# A nanobody against a helical face of ribonuclease P protein

The surface covered by this nanobody was formed mainly by two helical stretches of the ribonuclease P protein component from Pseudomonadota. It mixed small and nonpolar residues with charged and polar side chains.

Target sequence: MPTVLTKRTDFLAANKGLRNARPGFVLLTRPNDGEGVRYGITVTKKIGNAVVRNRMKRRFRELLRAALPEGGLANHDHVLIGRSGGVERDYSTMAEELHAALARAKEGNGDTGRGRRPRRGNKRK

Starting nanobody (VHH): QLQLVESGGGLVQAGGSMRLSCAASRNIILASMGWHRQAPGKQRELVAKIEFKKPDYADSVKGRFTISRDNTKNTVYLQMNSLKVEDTAVYYCAARFLLTGRTYWGQGTQVTVSS

Structure prediction before any mutation:
């Protein structure tokens, strides 16, 4: 059973880990010191009022509890950060997206730099 | 640990219909759920599977069988119509978790189609 993160410092540390962004959430993953599979959820005021935010937290909790027993990264912290695209997003679609994000994280792959690339005005790469 | 319990099997006349159910002991939304069958003297074969919202069927059952899932009940169904004697088999529910490949099996339910 995955353990819930409670300390602010653990959430801050996860921001330095691998990032895999999807329309409804950002998945952050970071090794911990042998503390098993753990998870946290962050839904900021930008998402909506308390009713909207609490619904999103419940849906994310259900997704993580479904995904992490069989697919969590061993000895890692997993944080979902809510995005506006997730407010009304189909639950099964988000499950598929979480599967894909976890698969990339298991390979050690994450987004490059920030979650949004500066593609406008880019020349050659 | 995951437990799968099948129900709904039994005896039915050819041309009839039957619905199988498979109840899972925990959330299966990240599993590819499937039904396999094993006829006497034959090897177990995939009949139908559903991954997220996408079903897939063996050619021998297309148009006659429908797989569906109710994720709120952690249950998968197989609706079997236009049954034939050759559909007689033990039907097994399977759950294959997509991130690990780990597969769990039920104990099976007998379906017997009489002419």
């Amino acid at each position: 059973m995955p353990t819930v993160l409670t300390k602010r410092t653990d959430f801050l540390a996860a921001n330095k880990g691998l990032r895999n962004a999807r329309p409804g959430f950002v998945l952050l993953t970071r090794p911990n010191d042998g503390e098993g599979v753990r998870y946290g959820i962050t839904v900021t005021k930008k998402i909506g009022n308390a009713v909207v935010r609490n619904r999103m937290k419940r849906r994310f909790r259900e997704l993580l509890r479904a995904a992490l027993p069989e697919g969590g990264l061993a000895n890692h912290d997993h944080v979902l950060i809510g995005r506006s695209g997730g407010v009304e997003r189909d639950y099964s679609t988000m499950a598929e997206e979480l599967h894909a994000a976890l698969a990339r994280a298991k390979e050690g792959n994450g987004d490059t730099g920030r979650g949004r690339r500066p593609r406008r005005g880019n020349k050659r790469k | 640990q995951l437990q799968l319990v099948e129900s709904g099997g039994g005896l039915v006349q050819a041309g009839g219909s039957m619905r199988l159910s498979c109840a899972a002991s925990r959330n299966i939304i990240l599993a590819s759920m499937g039904w396999h069958r094993q006829a006497p003297g034959k090897q177990r074969e995939l009949v139908a599977k559903i991954e997220f919202k996408k079903p897939d069927y063996a050619d021998s059952v297309k148009g006659r069988f429908t797989i569906s899932r109710d994720n709120t009940k952690n249950t998968v169904y197989l609706q079997m119509n236009s049954l034939k004697v050759e559909d007689t088999a033990v039907y097994y529910c399977a759950a294959r978790f997509l991130l690990t490949g780990r597969t769990y099996w039920g104990q099976g339910t007998q379906v017997t189609v009489s002419s």

Nothing here was measured: the structures were predicted, and every binding outcome was inferred from them. A script chose the swaps, and each mutant was built on and compared with the best design so far, called the reference. Numbering runs sequentially along each chain and follows no antibody scheme.

## 1. L99→W

The swap L99→W in CDR3 was predicted to boost binding. Leucine had rested against target G71, H99, L102 and A103. Tryptophan kept those contacts and also reached target E70 and K106, suggesting that its broad ring covered more of the surface between the helices. Elsewhere, binder framework residue N71 gained a hydrogen bond to target S92, while binder F97 and Y104 loosened from target E70. This mutant became the reference.

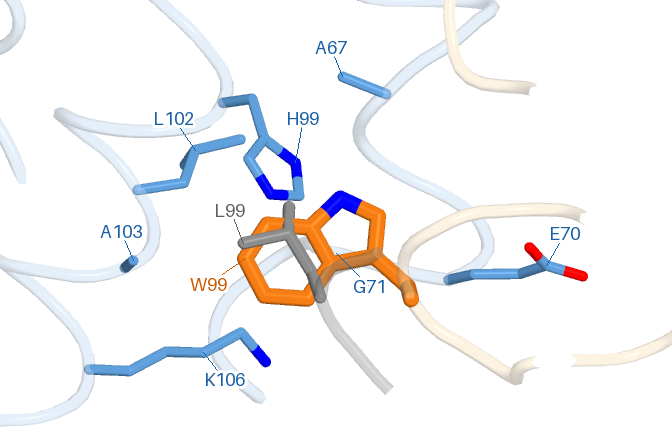
L99→W beside target E70, G71, H99, L102, A103 and K106, with the old side chain gray, the new one orange and target residues blue. Dashes in these pictures mark polar contacts in a single prediction; a bond that most other predictions lack is treated as absent in the text.

## 2. W99→T

With W99→T in CDR3, the nanobody was far less likely to bind, by the model. Threonine still touched target E70 and G71 but gave up H99, L102, A103 and K106, and binder F52 also lost contact with target H99. The small polar side chain was probably too short to span the helices. W99 stayed.

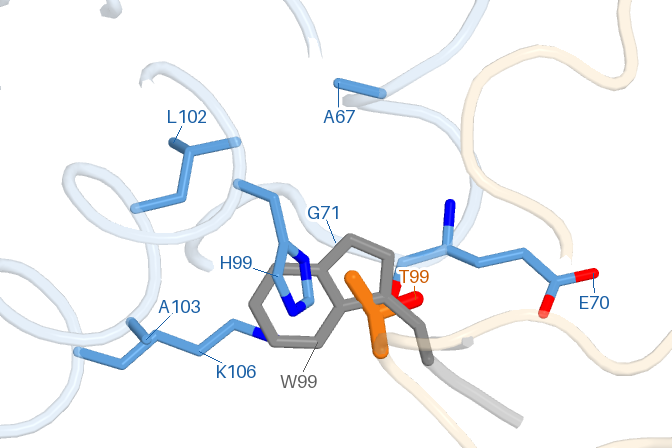
W99→T with target E70, G71, H99, L102, A103 and K106.

## 3. F97→K and T100→Y

Together, the CDR3 swaps F97→K and T100→Y were predicted to diminish binding. Binder F97 had only grazed target E70, whereas lysine formed a salt bridge with it. Tyrosine kept threonine's contact with that glutamate and added a hydrogen bond to its backbone. The bond from binder N71 to target S92 disappeared. Exposed polar contacts may not have repaid the cost of displacing water, but neither swap could be blamed alone, and both were dropped.

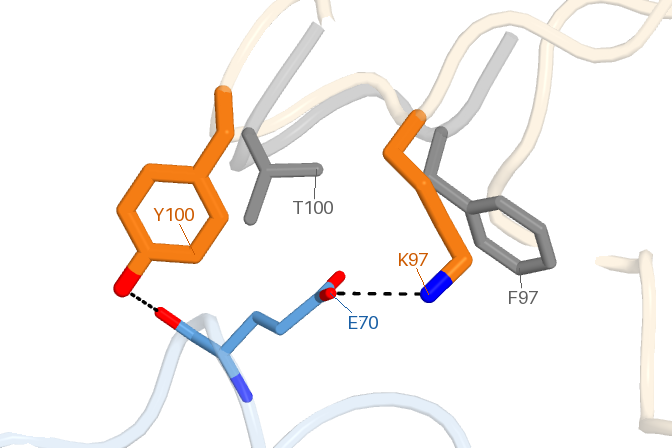
F97→K and T100→Y next to target E70.

## 4. W99→Y

W99→Y in CDR3 was predicted to diminish binding sharply. Tyrosine preserved the contacts with target E70, G71 and H99 but fell short of L102, A103 and K106. An aromatic ring alone was apparently not enough, and tryptophan's larger fused rings seemed to suit this patch better. The reference was unchanged.

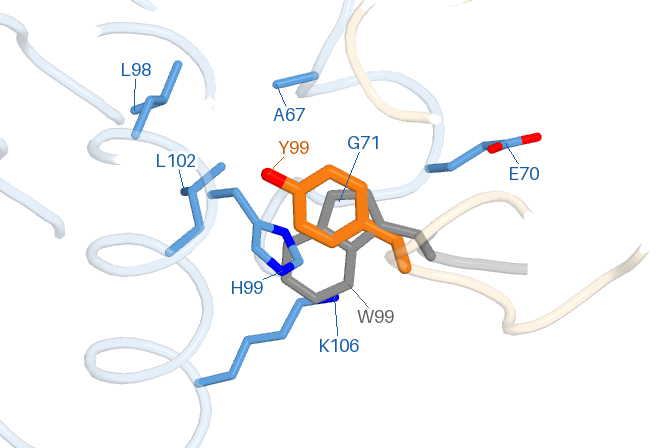
W99→Y among target E70, G71, H99, L102 and K106.

## 5. F97→R and L98→K

The mutant carrying F97→R and L98→K in CDR3 was much less likely to bind, by the model. Arginine made a salt bridge with target E70, and lysine lay against target H99 as leucine had, while binder N71 lost its bond to target S92. These contacts did not explain so large a drop. A charge in place of the nonpolar leucine may have been costly, but that swap was not isolated. Neither was kept.

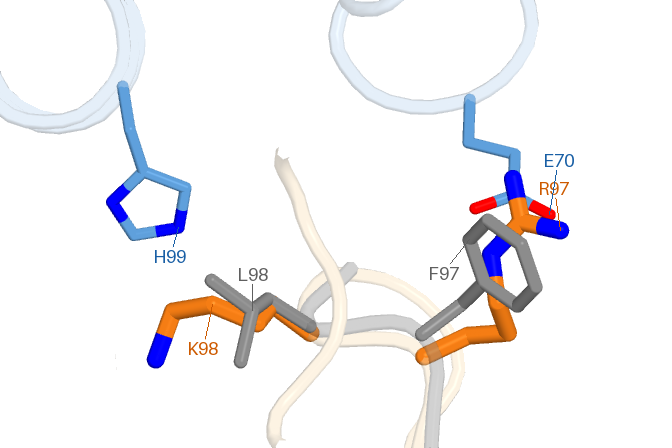
F97→R and L98→K with target E70 and H99.

## 6. L98→I

The CDR3 swap L98→I was predicted to diminish binding greatly. Leucine had leaned on target H99, but with isoleucine the nanobody could no longer be placed reliably. The two residues match in size and are similarly nonpolar, so shape was the likely cause: isoleucine branches next to the backbone, which could alter the loop or its fit. Binder L98 was retained.

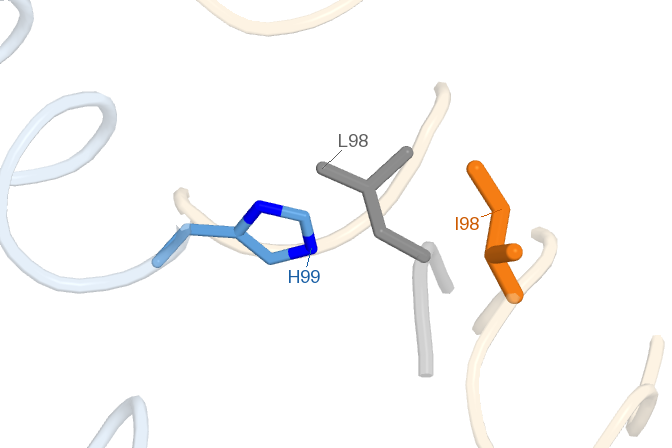
Binder L98→I beside target H99.

## 7. F52→K

In CDR2, F52→K left the nanobody far less likely to bind, by the model. Phenylalanine had covered target A95, E96 and H99, and the mutant had no dependable binding geometry. Although lysine could in principle pair with target E96, the result suggested that a flat nonpolar face against this helix mattered more. The swap was discarded.

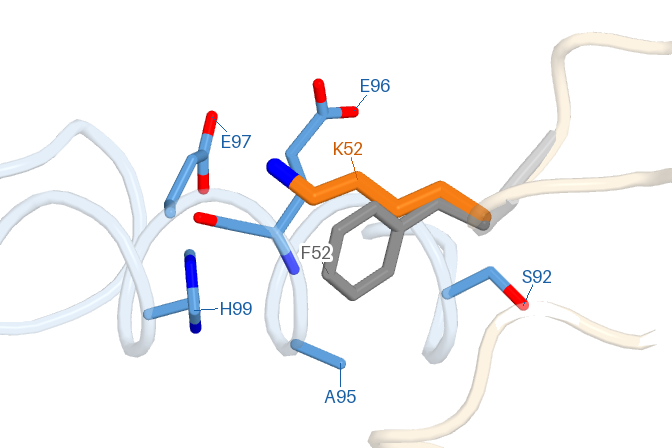
F52→K laid onto the earlier design's pose, near target A95, E96 and H99.

## 8. N27→L and L98→V

Combining N27→L in CDR1 with L98→V in CDR3 was predicted to diminish binding severely. Binder N27 had lightly brushed target E62, A66 and Y91, and binder L98 had contacted target H99. The mutant's placement was too uncertain to read new contacts. Valine branches next to the backbone as isoleucine does, so it may have repeated the problem of mutant 6, though N27→L could also have contributed. The reference stood.

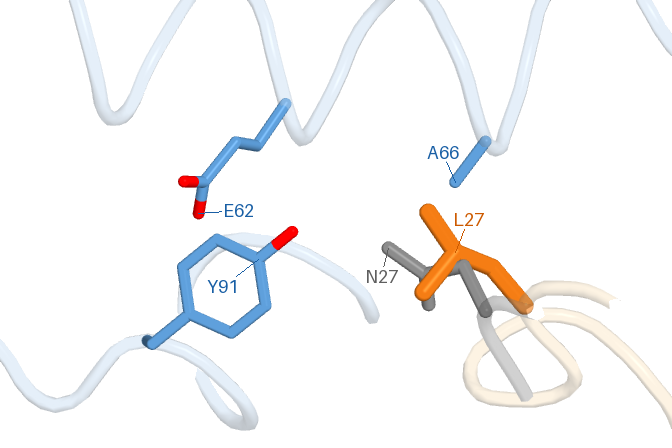
N27→L with target E62, A66 and Y91.

## 9. L30→W and F52→K

With L30→W in CDR1 and F52→K in CDR2, binding was much less likely, by the model. Binder L30 had sat against target A66, A67, A95 and H99, adjoining the patch under binder F52. No trustworthy complex emerged for the mutant. Because F52→K had done the same alone, this said little about tryptophan at position 30. Neither swap went forward.

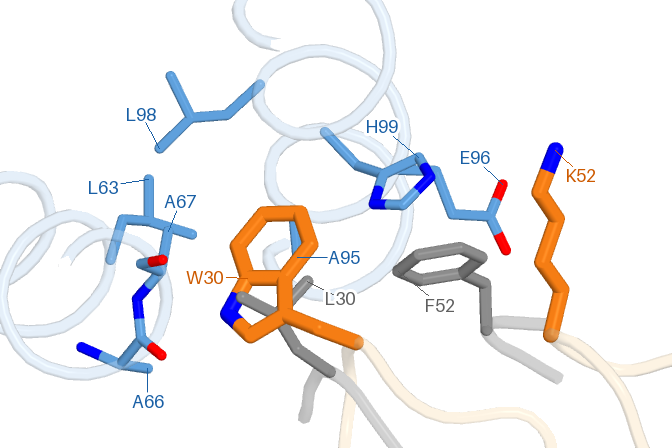
L30→W and F52→K among target A66, A67, A95, E96 and H99.

## 10. K54→Y and F97→M

Combining K54→Y in CDR2 with F97→M in CDR3 was predicted to boost binding. Lysine had made no lasting contact, whereas tyrosine lay against target E96 and hydrogen-bonded to it. Methionine, like phenylalanine, only skimmed target E70. Binder K53 exchanged its salt bridge with target D90 and its contact with S92 for a hydrogen bond to T93.

Tyrosine offered the glutamate both a packing surface and a hydroxyl donor, a plausible source of the gain, but the swaps were not tested separately. Both entered the new reference.

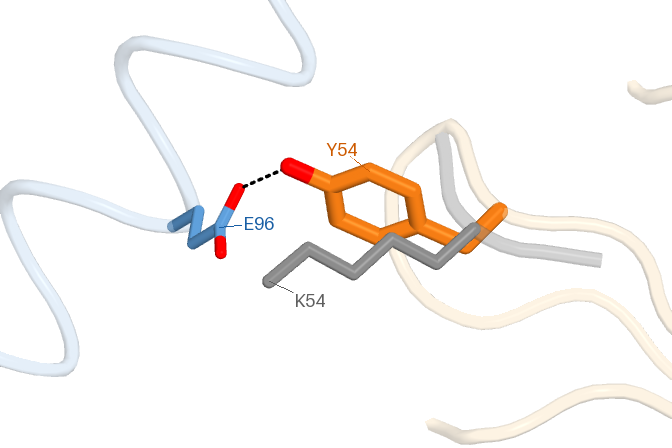
K54→Y beside target E96.

## 11. R26→E and F52→Y

R26→E in CDR1 and F52→Y in CDR2 together made the nanobody far less likely to bind, by the model. Arginine had formed a salt bridge with target E70, and phenylalanine had rested on target A95, E96 and H99. The mutant could not be positioned with confidence. Glutamate may have repelled target E70, or tyrosine's hydroxyl may have fitted poorly against the helix. Both swaps were rejected.

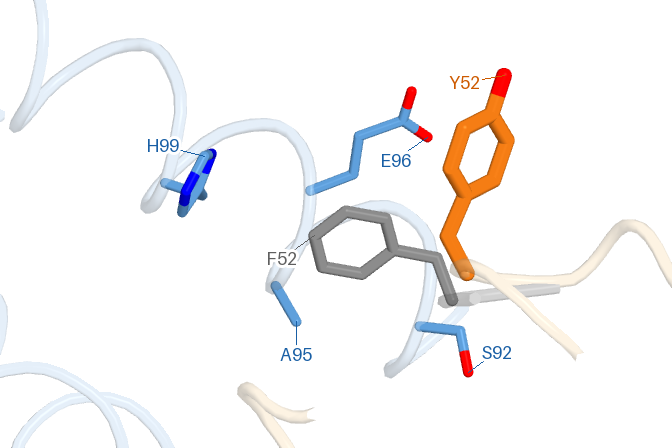
F52→Y overlaid on the earlier design's pose, with target S92, A95, E96 and H99.

## 12. L30→F

The CDR1 swap L30→F was predicted to boost binding strongly. In the reference, leucine touched target A67 and H99, and phenylalanine extended this to A66 and A95. Alanines leave shallow nonpolar space on a helix surface, which the ring probably filled more completely. Binder W99 lost contact with target A103 and K106, so those contacts appeared dispensable here. This mutant became the reference.

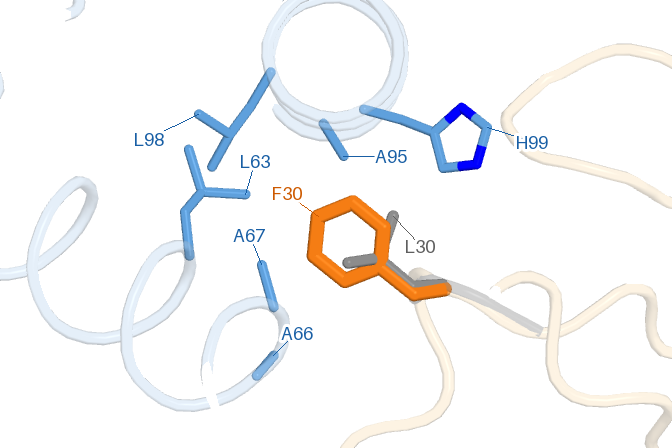
L30→F among target L63, A66, A67, A95, L98 and H99.

## 13. W99→Y

On the updated reference, W99→Y in CDR3 was predicted to diminish binding. Tyrosine kept target E70, G71 and H99, added A67 and hydrogen-bonded to H99, but lost L102. The penalty was milder than in mutant 4, perhaps because the rest of the interface now gave more support. Still, the hydrogen bond did not seem to replace tryptophan's nonpolar reach, and W99 remained.

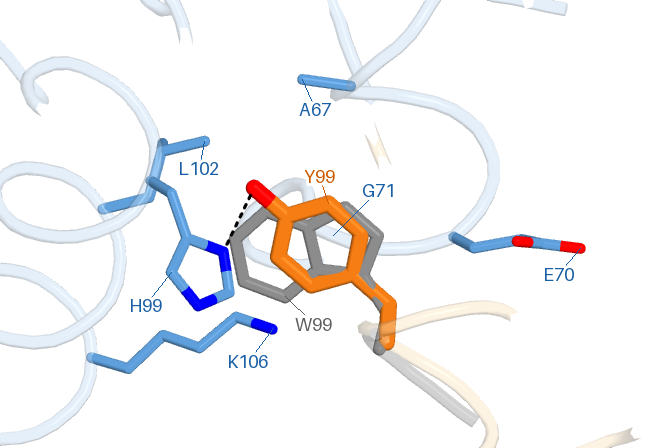
W99→Y with target A67, E70, G71, H99 and L102.

## 14. F30→G

After F30→G in CDR1, the nanobody was much less likely to bind, by the model. The ring that had covered target A66, A67, A95 and H99 was gone, and no reliable arrangement of the complex was found. Glycine probably left a gap in the interface and may also have loosened the loop. F30 was kept.

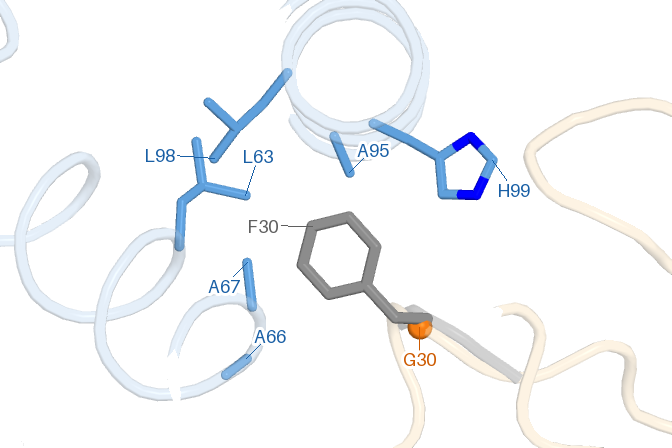
F30→G laid onto the earlier design's pose, near target A66, A67, A95 and H99.

## 15. L98→H

L98→H in CDR3 made binding less likely, by the model. Leucine had packed against target H99, whereas histidine hardly reached it. A flat, more polar ring seemed a poor substitute for leucine's branched hydrocarbon tip, so the reference kept its L98.

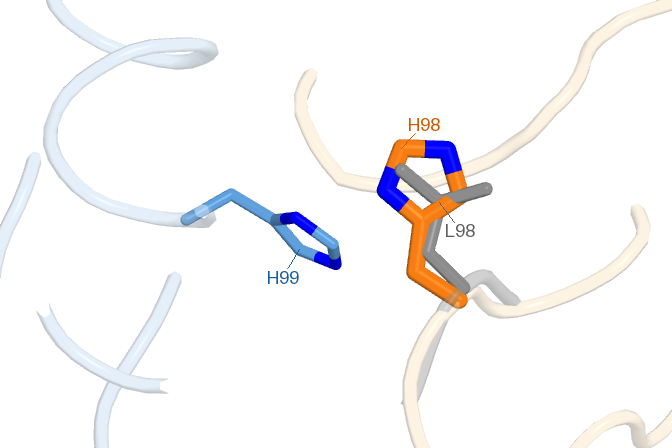
Binder L98→H next to target H99.

## 16. I29→V and W99→A

The pair I29→V in CDR1 and W99→A in CDR3 was predicted to diminish binding. Valine held target Y91 and A95 but lost S92, while alanine kept only target E70, giving up G71, H99 and L102. Binder N27 lost its hydrogen bond to target Y91 and binder L98 left target H99, although binder F30 gained contact with target L98. Reduced packing was the likely cause, but each swap's share was unknown. Neither was adopted.

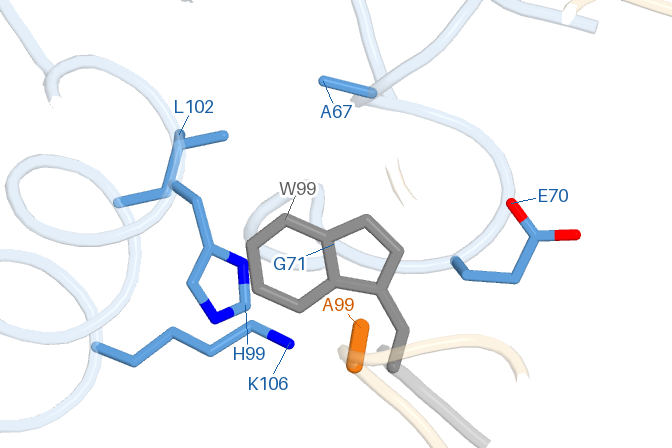
W99→A with target E70, G71, H99 and L102.

## The resulting design

The best design overall was mutant 12, which carried L30→F, K54→Y, F97→M and L99→W. By the model, it was far more likely to bind than the starting nanobody, and its interface was predicted with confidence.

Final sequence: QLQLVESGGGLVQAGGSMRLSCAASRNIIFASMGWHRQAPGKQRELVAKIEFKYPDYADSVKGRFTISRDNTKNTVYLQMNSLKVEDTAVYYCAARMLWTGRTYWGQGTQVTVSS

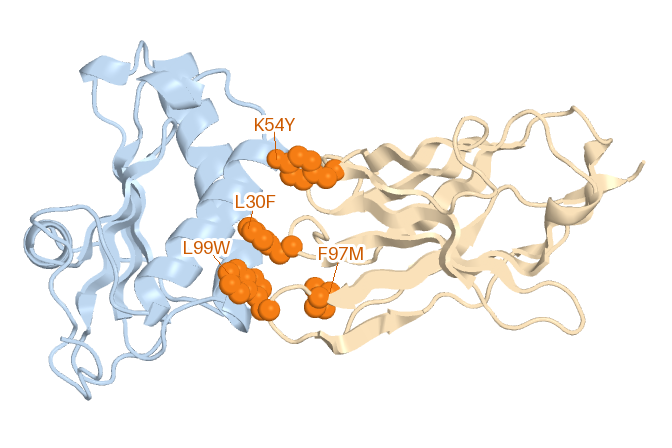
The whole final complex, with the target pale blue, the binder pale orange and side chains that differ from the start as orange spheres.

## What this target wanted from a binder

The predictions favored large nonpolar side chains gathered around target H99. On the binder, these were phenylalanine at 30 over the target's alanines, phenylalanine at 52 against target A95 and E96, leucine at 98, and tryptophan at 99 stretching from target E70 to L102.

Around this core, binder I29 lay against target Y91, S92 and A95, and binder T100 against target E70. Binder N27, K53, Y54 and N71 made hydrogen bonds to target Y91, T93, E96 and S92, respectively. None of these was varied alone, and tyrosine at 54 was favored only in company with methionine at 97.

The predictions disfavored glycine at binder position 30, lysine at 52, isoleucine or histidine at 98, and every smaller replacement tried for W99. Paired swaps that added a salt bridge from position 97 to target E70 also fared worse, as did R26→E with F52→Y. Overall, they favored close-fitting aromatic and nonpolar packing over added charge.